The target is a fimbrial-type adhesion domain-containing protein from Burkholderia, or possibly one domain of it.

Target sequence: MYRTSRPVTEIKGAAYIARDGRNGNCMVAKEPETSVPPLPIQIKVSAPDWNLGELPQGDATKTFTNSAEQLCFTYTGTAVGGKLFVINAGSANGVSGNRYRLKHVEDPTQTVPYKVTLDSGTAKLSLPNGSNTALALNSSGKTCFAPTFETSVGGRVKDGDYVDTLTFTVVTKT

Starting minibinder, 81 residues: EPVRYRIRLRPERLPDGTLRIIFDVEIDVENARFFLTITILQGDETYHFIFFPEGNRFRATVEVPDTEDLWLFWRIVQIPQ

Predicted structure:
């Protein structure tokens, strides 16, 4: 489907996905035919590109404490009262042993395992969030986390640049 | 000038009881960064999936339990440079 719009500031839409068919064995995505329910709480995320710098061999940690380097969630503050949120992240390079991995940009067999601890000052959260630990969001409408990265560089890891990309998920009950 | 875009949404039922939803986006804007939020209402659950894709053509994949009908909302916002 092709659409046109004014200069892009926001593209949004909705779909209903039904278990269609006689016994609900098929999935059908369709445009809304009736009134769309109110849009649920919207959460906006901002995160910098975190540069860990030169990684020392063995185990190391790096914490980003500057406000410009924090992971921030923004939302309507009155909408989060009394609710808990499960925050997690998926990795472009996958998860193994409850850790993410940085991957060498030229040699995909070369990896550096890592994990992340997010600290809001009032709550800490481990990523990957394997236990589905829940936390409250600040009623002010913004919650920011200082990340701590913990890396383990093996003795025979190839020199070069290593990268990963995290995609965040937030789950709550309505 | 209007900006052209294409969005395709493809649900896929997996044998393990997971519903995978593949969300393909093409936006006719060069040298821009975007974020994508996919919000799913399913029963009394609300899922928010937040992506920071590269470029103007990308795919996001989300997975939820294959238990009931759902509403899916998307929001794509160009990130200021």

The site lies mainly along two target strands, Ile11 to Ile17 and Thr167 to Lys173, which pair through backbone hydrogen bonds with binder strands 6 and 4, respectively. The target's largely nonpolar stretch from Val36 to Val45 meets side chains from both binder strands. All structures here are predicted, and every verdict on binding is computed from them rather than measured. Each variant is compared with the reference, the best design so far.

## Variant 1: F73Y

Problem: Binder Phe73, on strand 6, touches target Ala14, Val36, Pro37, Leu39 and Pro40. What does adding a hydroxyl through F73Y do?

Solution: The variant ranks better and becomes the reference. Tyr73 loses the Pro40 contact but hydrogen-bonds to the target's Pro37 backbone. That bond may contribute, though this comparison cannot establish it as the cause.

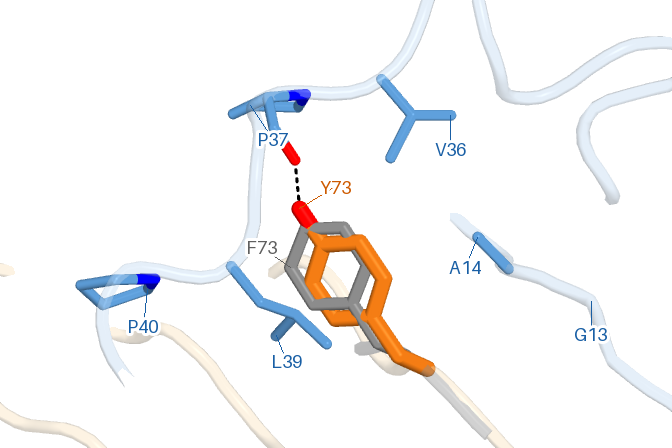
F73Y is shown with target Ala14, Val36, Pro37, Leu39 and Pro40 (old side chain gray, new orange, target blue). Dashes in these pictures mark polar contacts in a single prediction; the text counts only contacts that most of the models share.

## Variant 2: Y47R and L72F

Problem: Binder Tyr47, on strand 4, rests against target Val171, while Leu72, on strand 6, pairs backbones with target Ala15. How do Y47R and L72F fare together?

Solution: The pair is computed to be favorable, and both are carried forward. Arg47 still touches Val171, and Phe72 keeps the pairing while reaching target Ile17. This variant alone cannot credit either substitution.

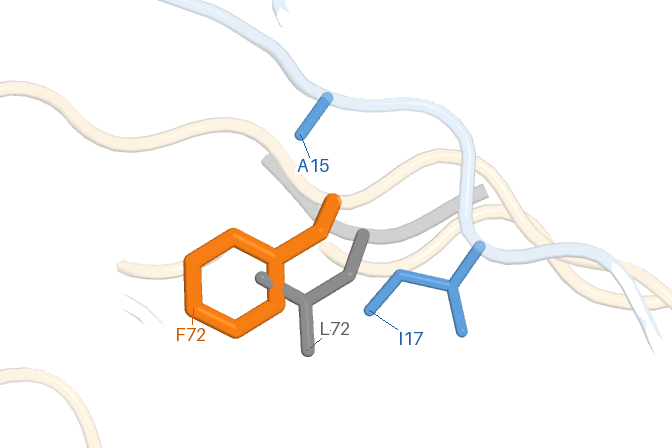
L72F appears beside target Ala15 and Ile17.

## Variant 3: L41S

Problem: Binder Leu41, on strand 3, lies against target Pro40. What happens with the small, polar side chain of L41S?

Solution: The ranking hardly moves, and the reference stays. Ser41 only grazes Pro40, suggesting that this contact contributes little.

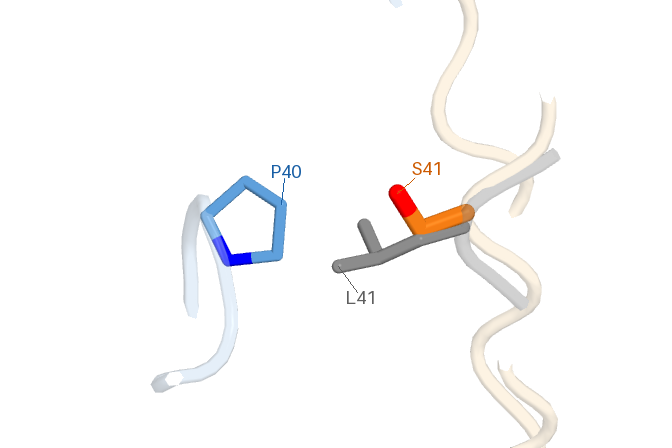
L41S is shown with target Pro40.

## Variant 4: F72M and Y73N

Problem: Binder Phe72 touches target Ile17, and Tyr73 meets target Ala14, Val36, Pro37 and Leu39. What if F72M and Y73N replace both rings?

Solution: The variant ranks about the same and is set aside. Met72 keeps only its backbone bond to target Ala15, and Asn73 touches only Leu39. Neither ring seems essential.

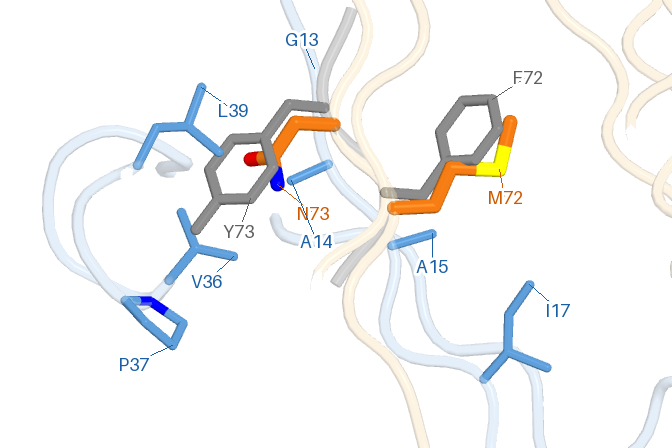
F72M and Y73N appear with target Ala14, Ala15, Ile17, Val36, Pro37 and Leu39.

## Variant 5: H48R

Problem: Binder His48, on strand 4, sits against target Ile43 and Val170 and pairs backbones with the latter. How does the longer, charged side chain of H48R fare?

Solution: It is expected to hurt, so His48 stays. Arg48 keeps those contacts, touches target Ile41 and hydrogen-bonds to its backbone. Placing a charge among nonpolar side chains probably costs more than the added bond returns.

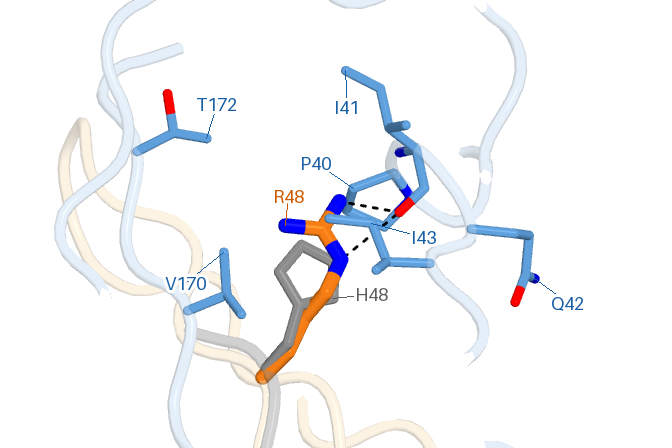
H48R is shown among target Ile41, Ile43 and Val170.

## Variant 6: E68N

Problem: Binder Glu68, in a loop, only brushes target Arg19. Does removing its charge with E68N matter?

Solution: The computed effect is neutral, and the reference stands. Asn68 is just as peripheral, so there was probably little interaction to lose.

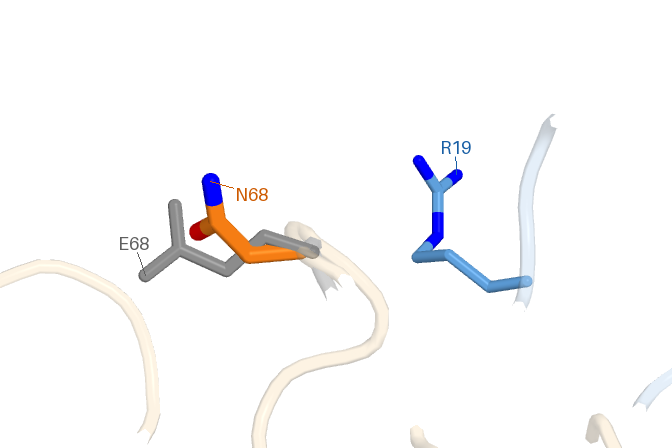
E68N appears near target Arg19.

## Variant 7: H48F

Problem: Binder His48 contacts target Ile43 and Val170. What follows when H48F puts a nonpolar ring there?

Solution: By the model, this variant is more likely to bind, and it becomes the reference. Phe48 retains the old contacts and adds target Ile41. Arginine reaches the same residues, so the difference is probably chemical: phenylalanine covers this hydrophobic patch without pulling polar groups away from water.

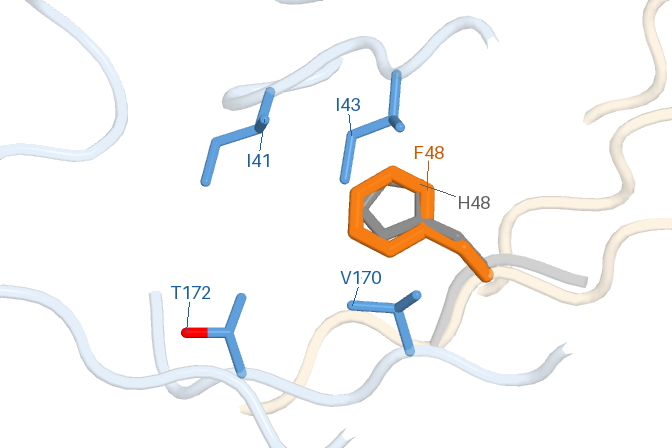
H48F is shown with target Ile41, Ile43, Val170 and Thr172.

## Variant 8: F72L

Problem: Binder Phe72 touches target Ile17 and pairs with target Ala15. What does restoring leucine through F72L do?

Solution: The ranking is essentially unchanged, and Phe72 stays. Leu72 keeps the backbone bond but loses Ile17. This points to Y47R as the source of variant 2's gain, although the background now differs and Arg47's contacts offer no explanation.

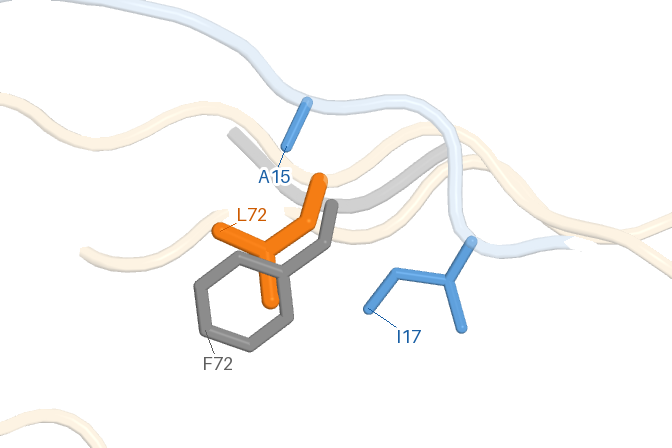
F72L appears beside target Ala15 and Ile17.

## Variant 9: I50F

Problem: Binder Ile50, on strand 4, touches target Val45 and Phe168 and pairs backbones with the latter. How does the bulkier I50F fare?

Solution: It is expected to help and joins the reference. Phe50 keeps those contacts and also reaches the target's Ile43, Phe73 and Val170. Positions 48 and 50 face the same way along the strand, so the larger ring likely fills more of the same hydrophobic patch.

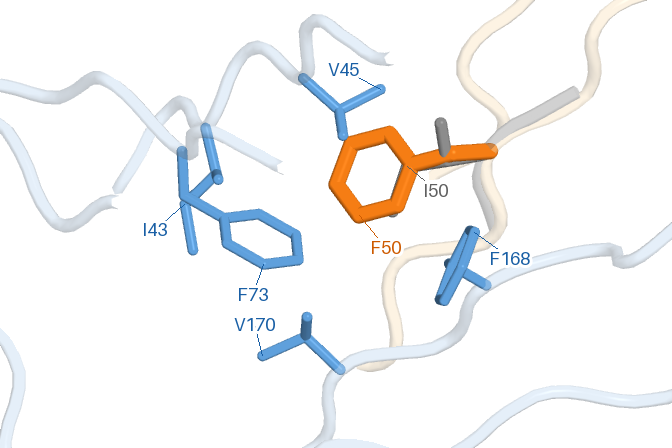
I50F is shown among target Ile43, Val45, Phe73, Phe168 and Val170.

## Variant 10: R33H

Problem: Binder Arg33, in a loop, has no consistent target contact. What does R33H change?

Solution: The variant ranks about level and is not kept. His33 finds no lasting partner either, as might be expected outside the interface.

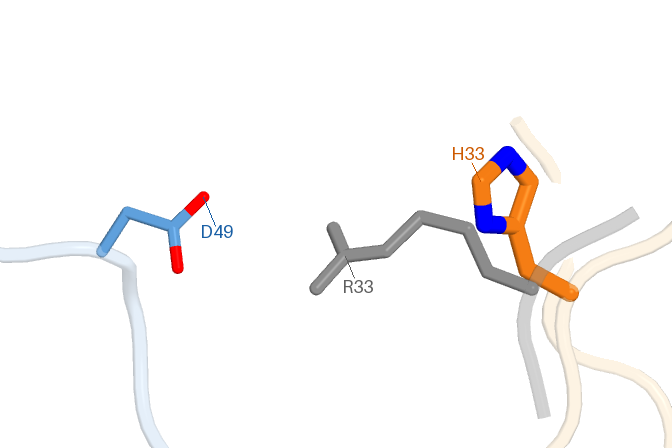
R33H is shown with target Asp49.

## Variant 11: F34L

Problem: Binder Phe34, on strand 3, leans on target Val8. What comes of shrinking it with F34L?

Solution: Predicted binding is much the same, and the reference holds. Leu34 loses regular contact with the target, suggesting that its Val8 contact is dispensable.

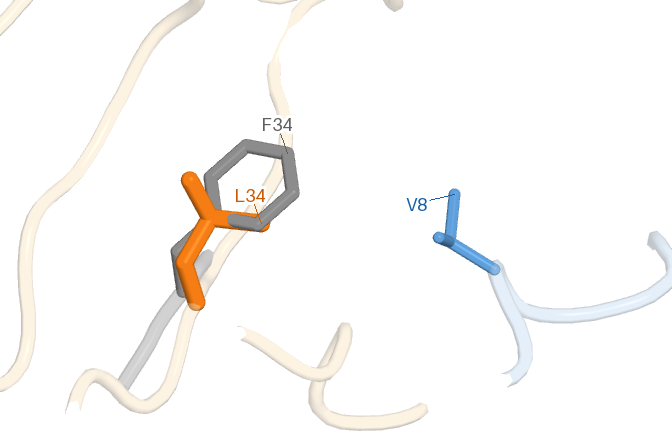
F34L appears with target Val8.

## Variant 12: E68Q

Problem: Binder Glu68 lies at the fringe of target Arg19. What if E68Q removes the charge while preserving the length?

Solution: No real change is computed, so Glu68 remains. Gln68 only skims Arg19, and, as with asparagine, charge here seems unimportant.

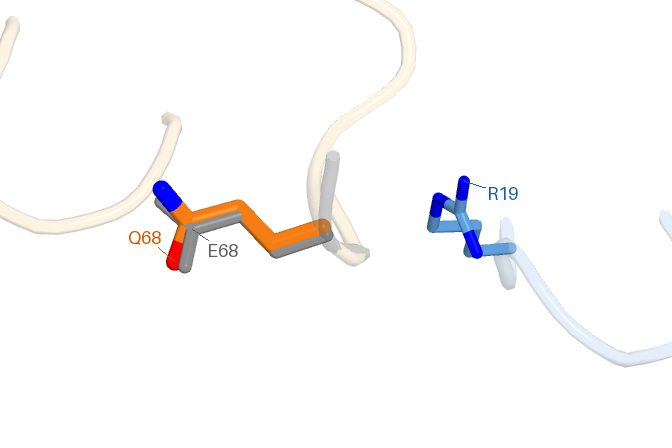
E68Q is shown near target Arg19.

## Variant 13: D69M

Problem: Binder Asp69, in a loop, touches target Tyr16 and Ala18 and hydrogen-bonds to Tyr16 and the target's Arg19 backbone. How does the nonpolar D69M compare?

Solution: It ranks alongside the reference and is not adopted. Met69 keeps the packing but loses the hydrogen bonds. A new backbone bond between binder Glu68 and target Arg19 may compensate.

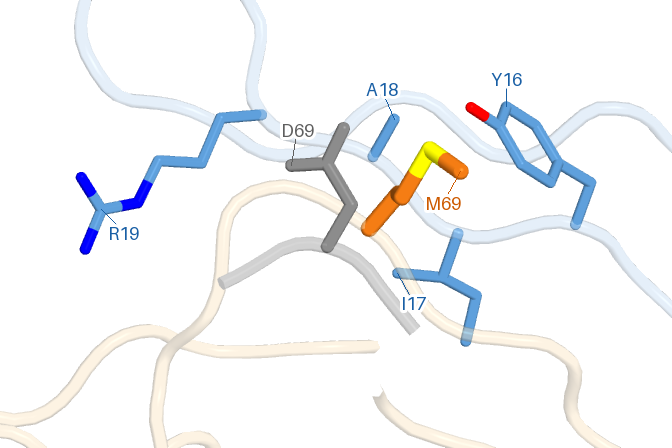
D69M appears with target Tyr16, Ile17, Ala18 and Arg19.

## Variant 14: Y73E

Problem: Binder Tyr73 touches target Ala14, Val36 and Leu39 and bonds to the target's Pro37 backbone. What does the acidic Y73E do?

Solution: By the model, binding is about equally likely, and Tyr73 stays. Glu73 touches only Val36. Both glutamate and asparagine give up the Pro37 bond without evident cost, so the contacts do not explain tyrosine's earlier gain.

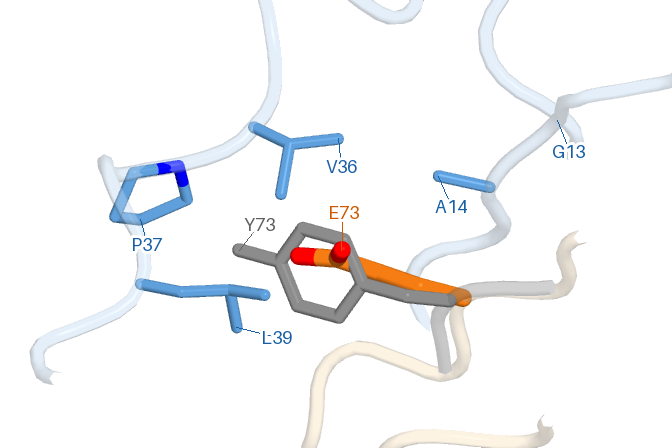
Y73E is shown with target Ala14, Val36, Pro37 and Leu39.

## Variant 15: G43V and E45D

Problem: Binder Gly43, in a loop, scarcely meets target Thr174, while Glu45, on strand 4, lies against target Lys173 in a salt bridge. How do G43V and E45D fare together?

Solution: The pair is computed to be neutral, and neither is kept. Val43 remains marginal. Asp45 preserves the salt bridge, touches target Val171 and gains a backbone-mediated bond to Thr174. Binder Asp44 loses its own bridge to Lys173, so gains and losses may cancel.

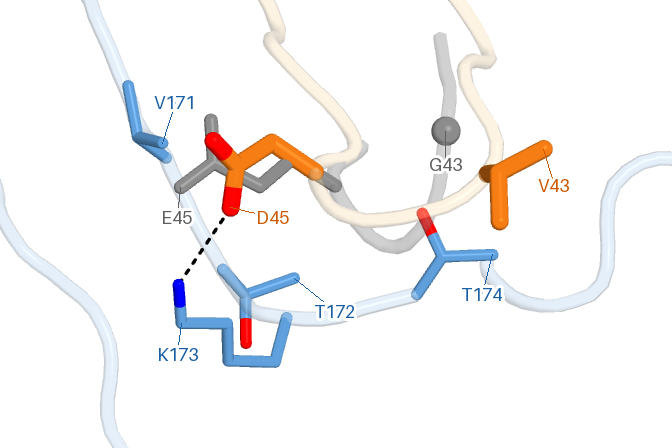
G43V and E45D appear with target Val171, Thr172, Lys173 and Thr174.

## The resulting design and its lessons

The best design is variant 9, which carries Y47R, H48F, I50F, L72F and F73Y and ranks far better than the start.

Final sequence: EPVRYRIRLRPERLPDGTLRIIFDVEIDVENARFFLTITILQGDETRFFFFFPEGNRFRATVEVPDTEDLWFYWRIVQIPQ

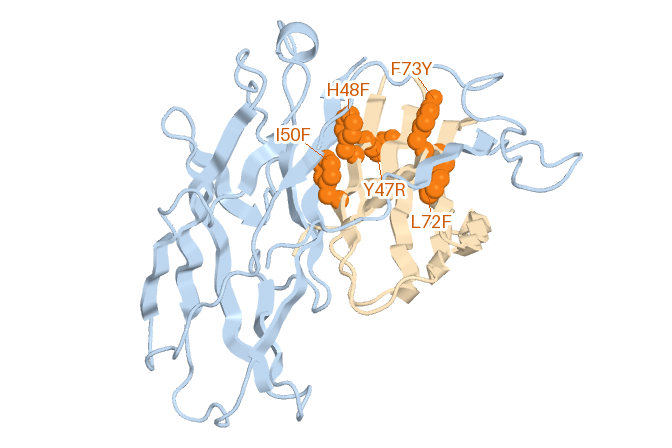
The whole complex shows the target in pale blue, the binder in pale orange and the substituted side chains as orange spheres.

The predictions favor a binder that pairs backbones with both target strands, through positions 46, 48 and 50 on one side and 70, 72, 74 and 76 on the other. The clearest side-chain preference is for nonpolar aromatic rings at binder positions 48 and 50, against the patch around target Ile43 and Val170. Arginine at 48 is best avoided, even with its extra hydrogen bond.

Elsewhere on the binder, the predictions prefer tyrosine to phenylalanine at 73 while tolerating the other polar residues tried, and they tentatively favor arginine at 47. Position 72 accepts several nonpolar side chains. The substitutions tried at 33, 34, 41, 43, 45, 68 and 69 make little computed difference, so the priority these predictions suggest is to cover the hydrophobic patch from a well-paired strand.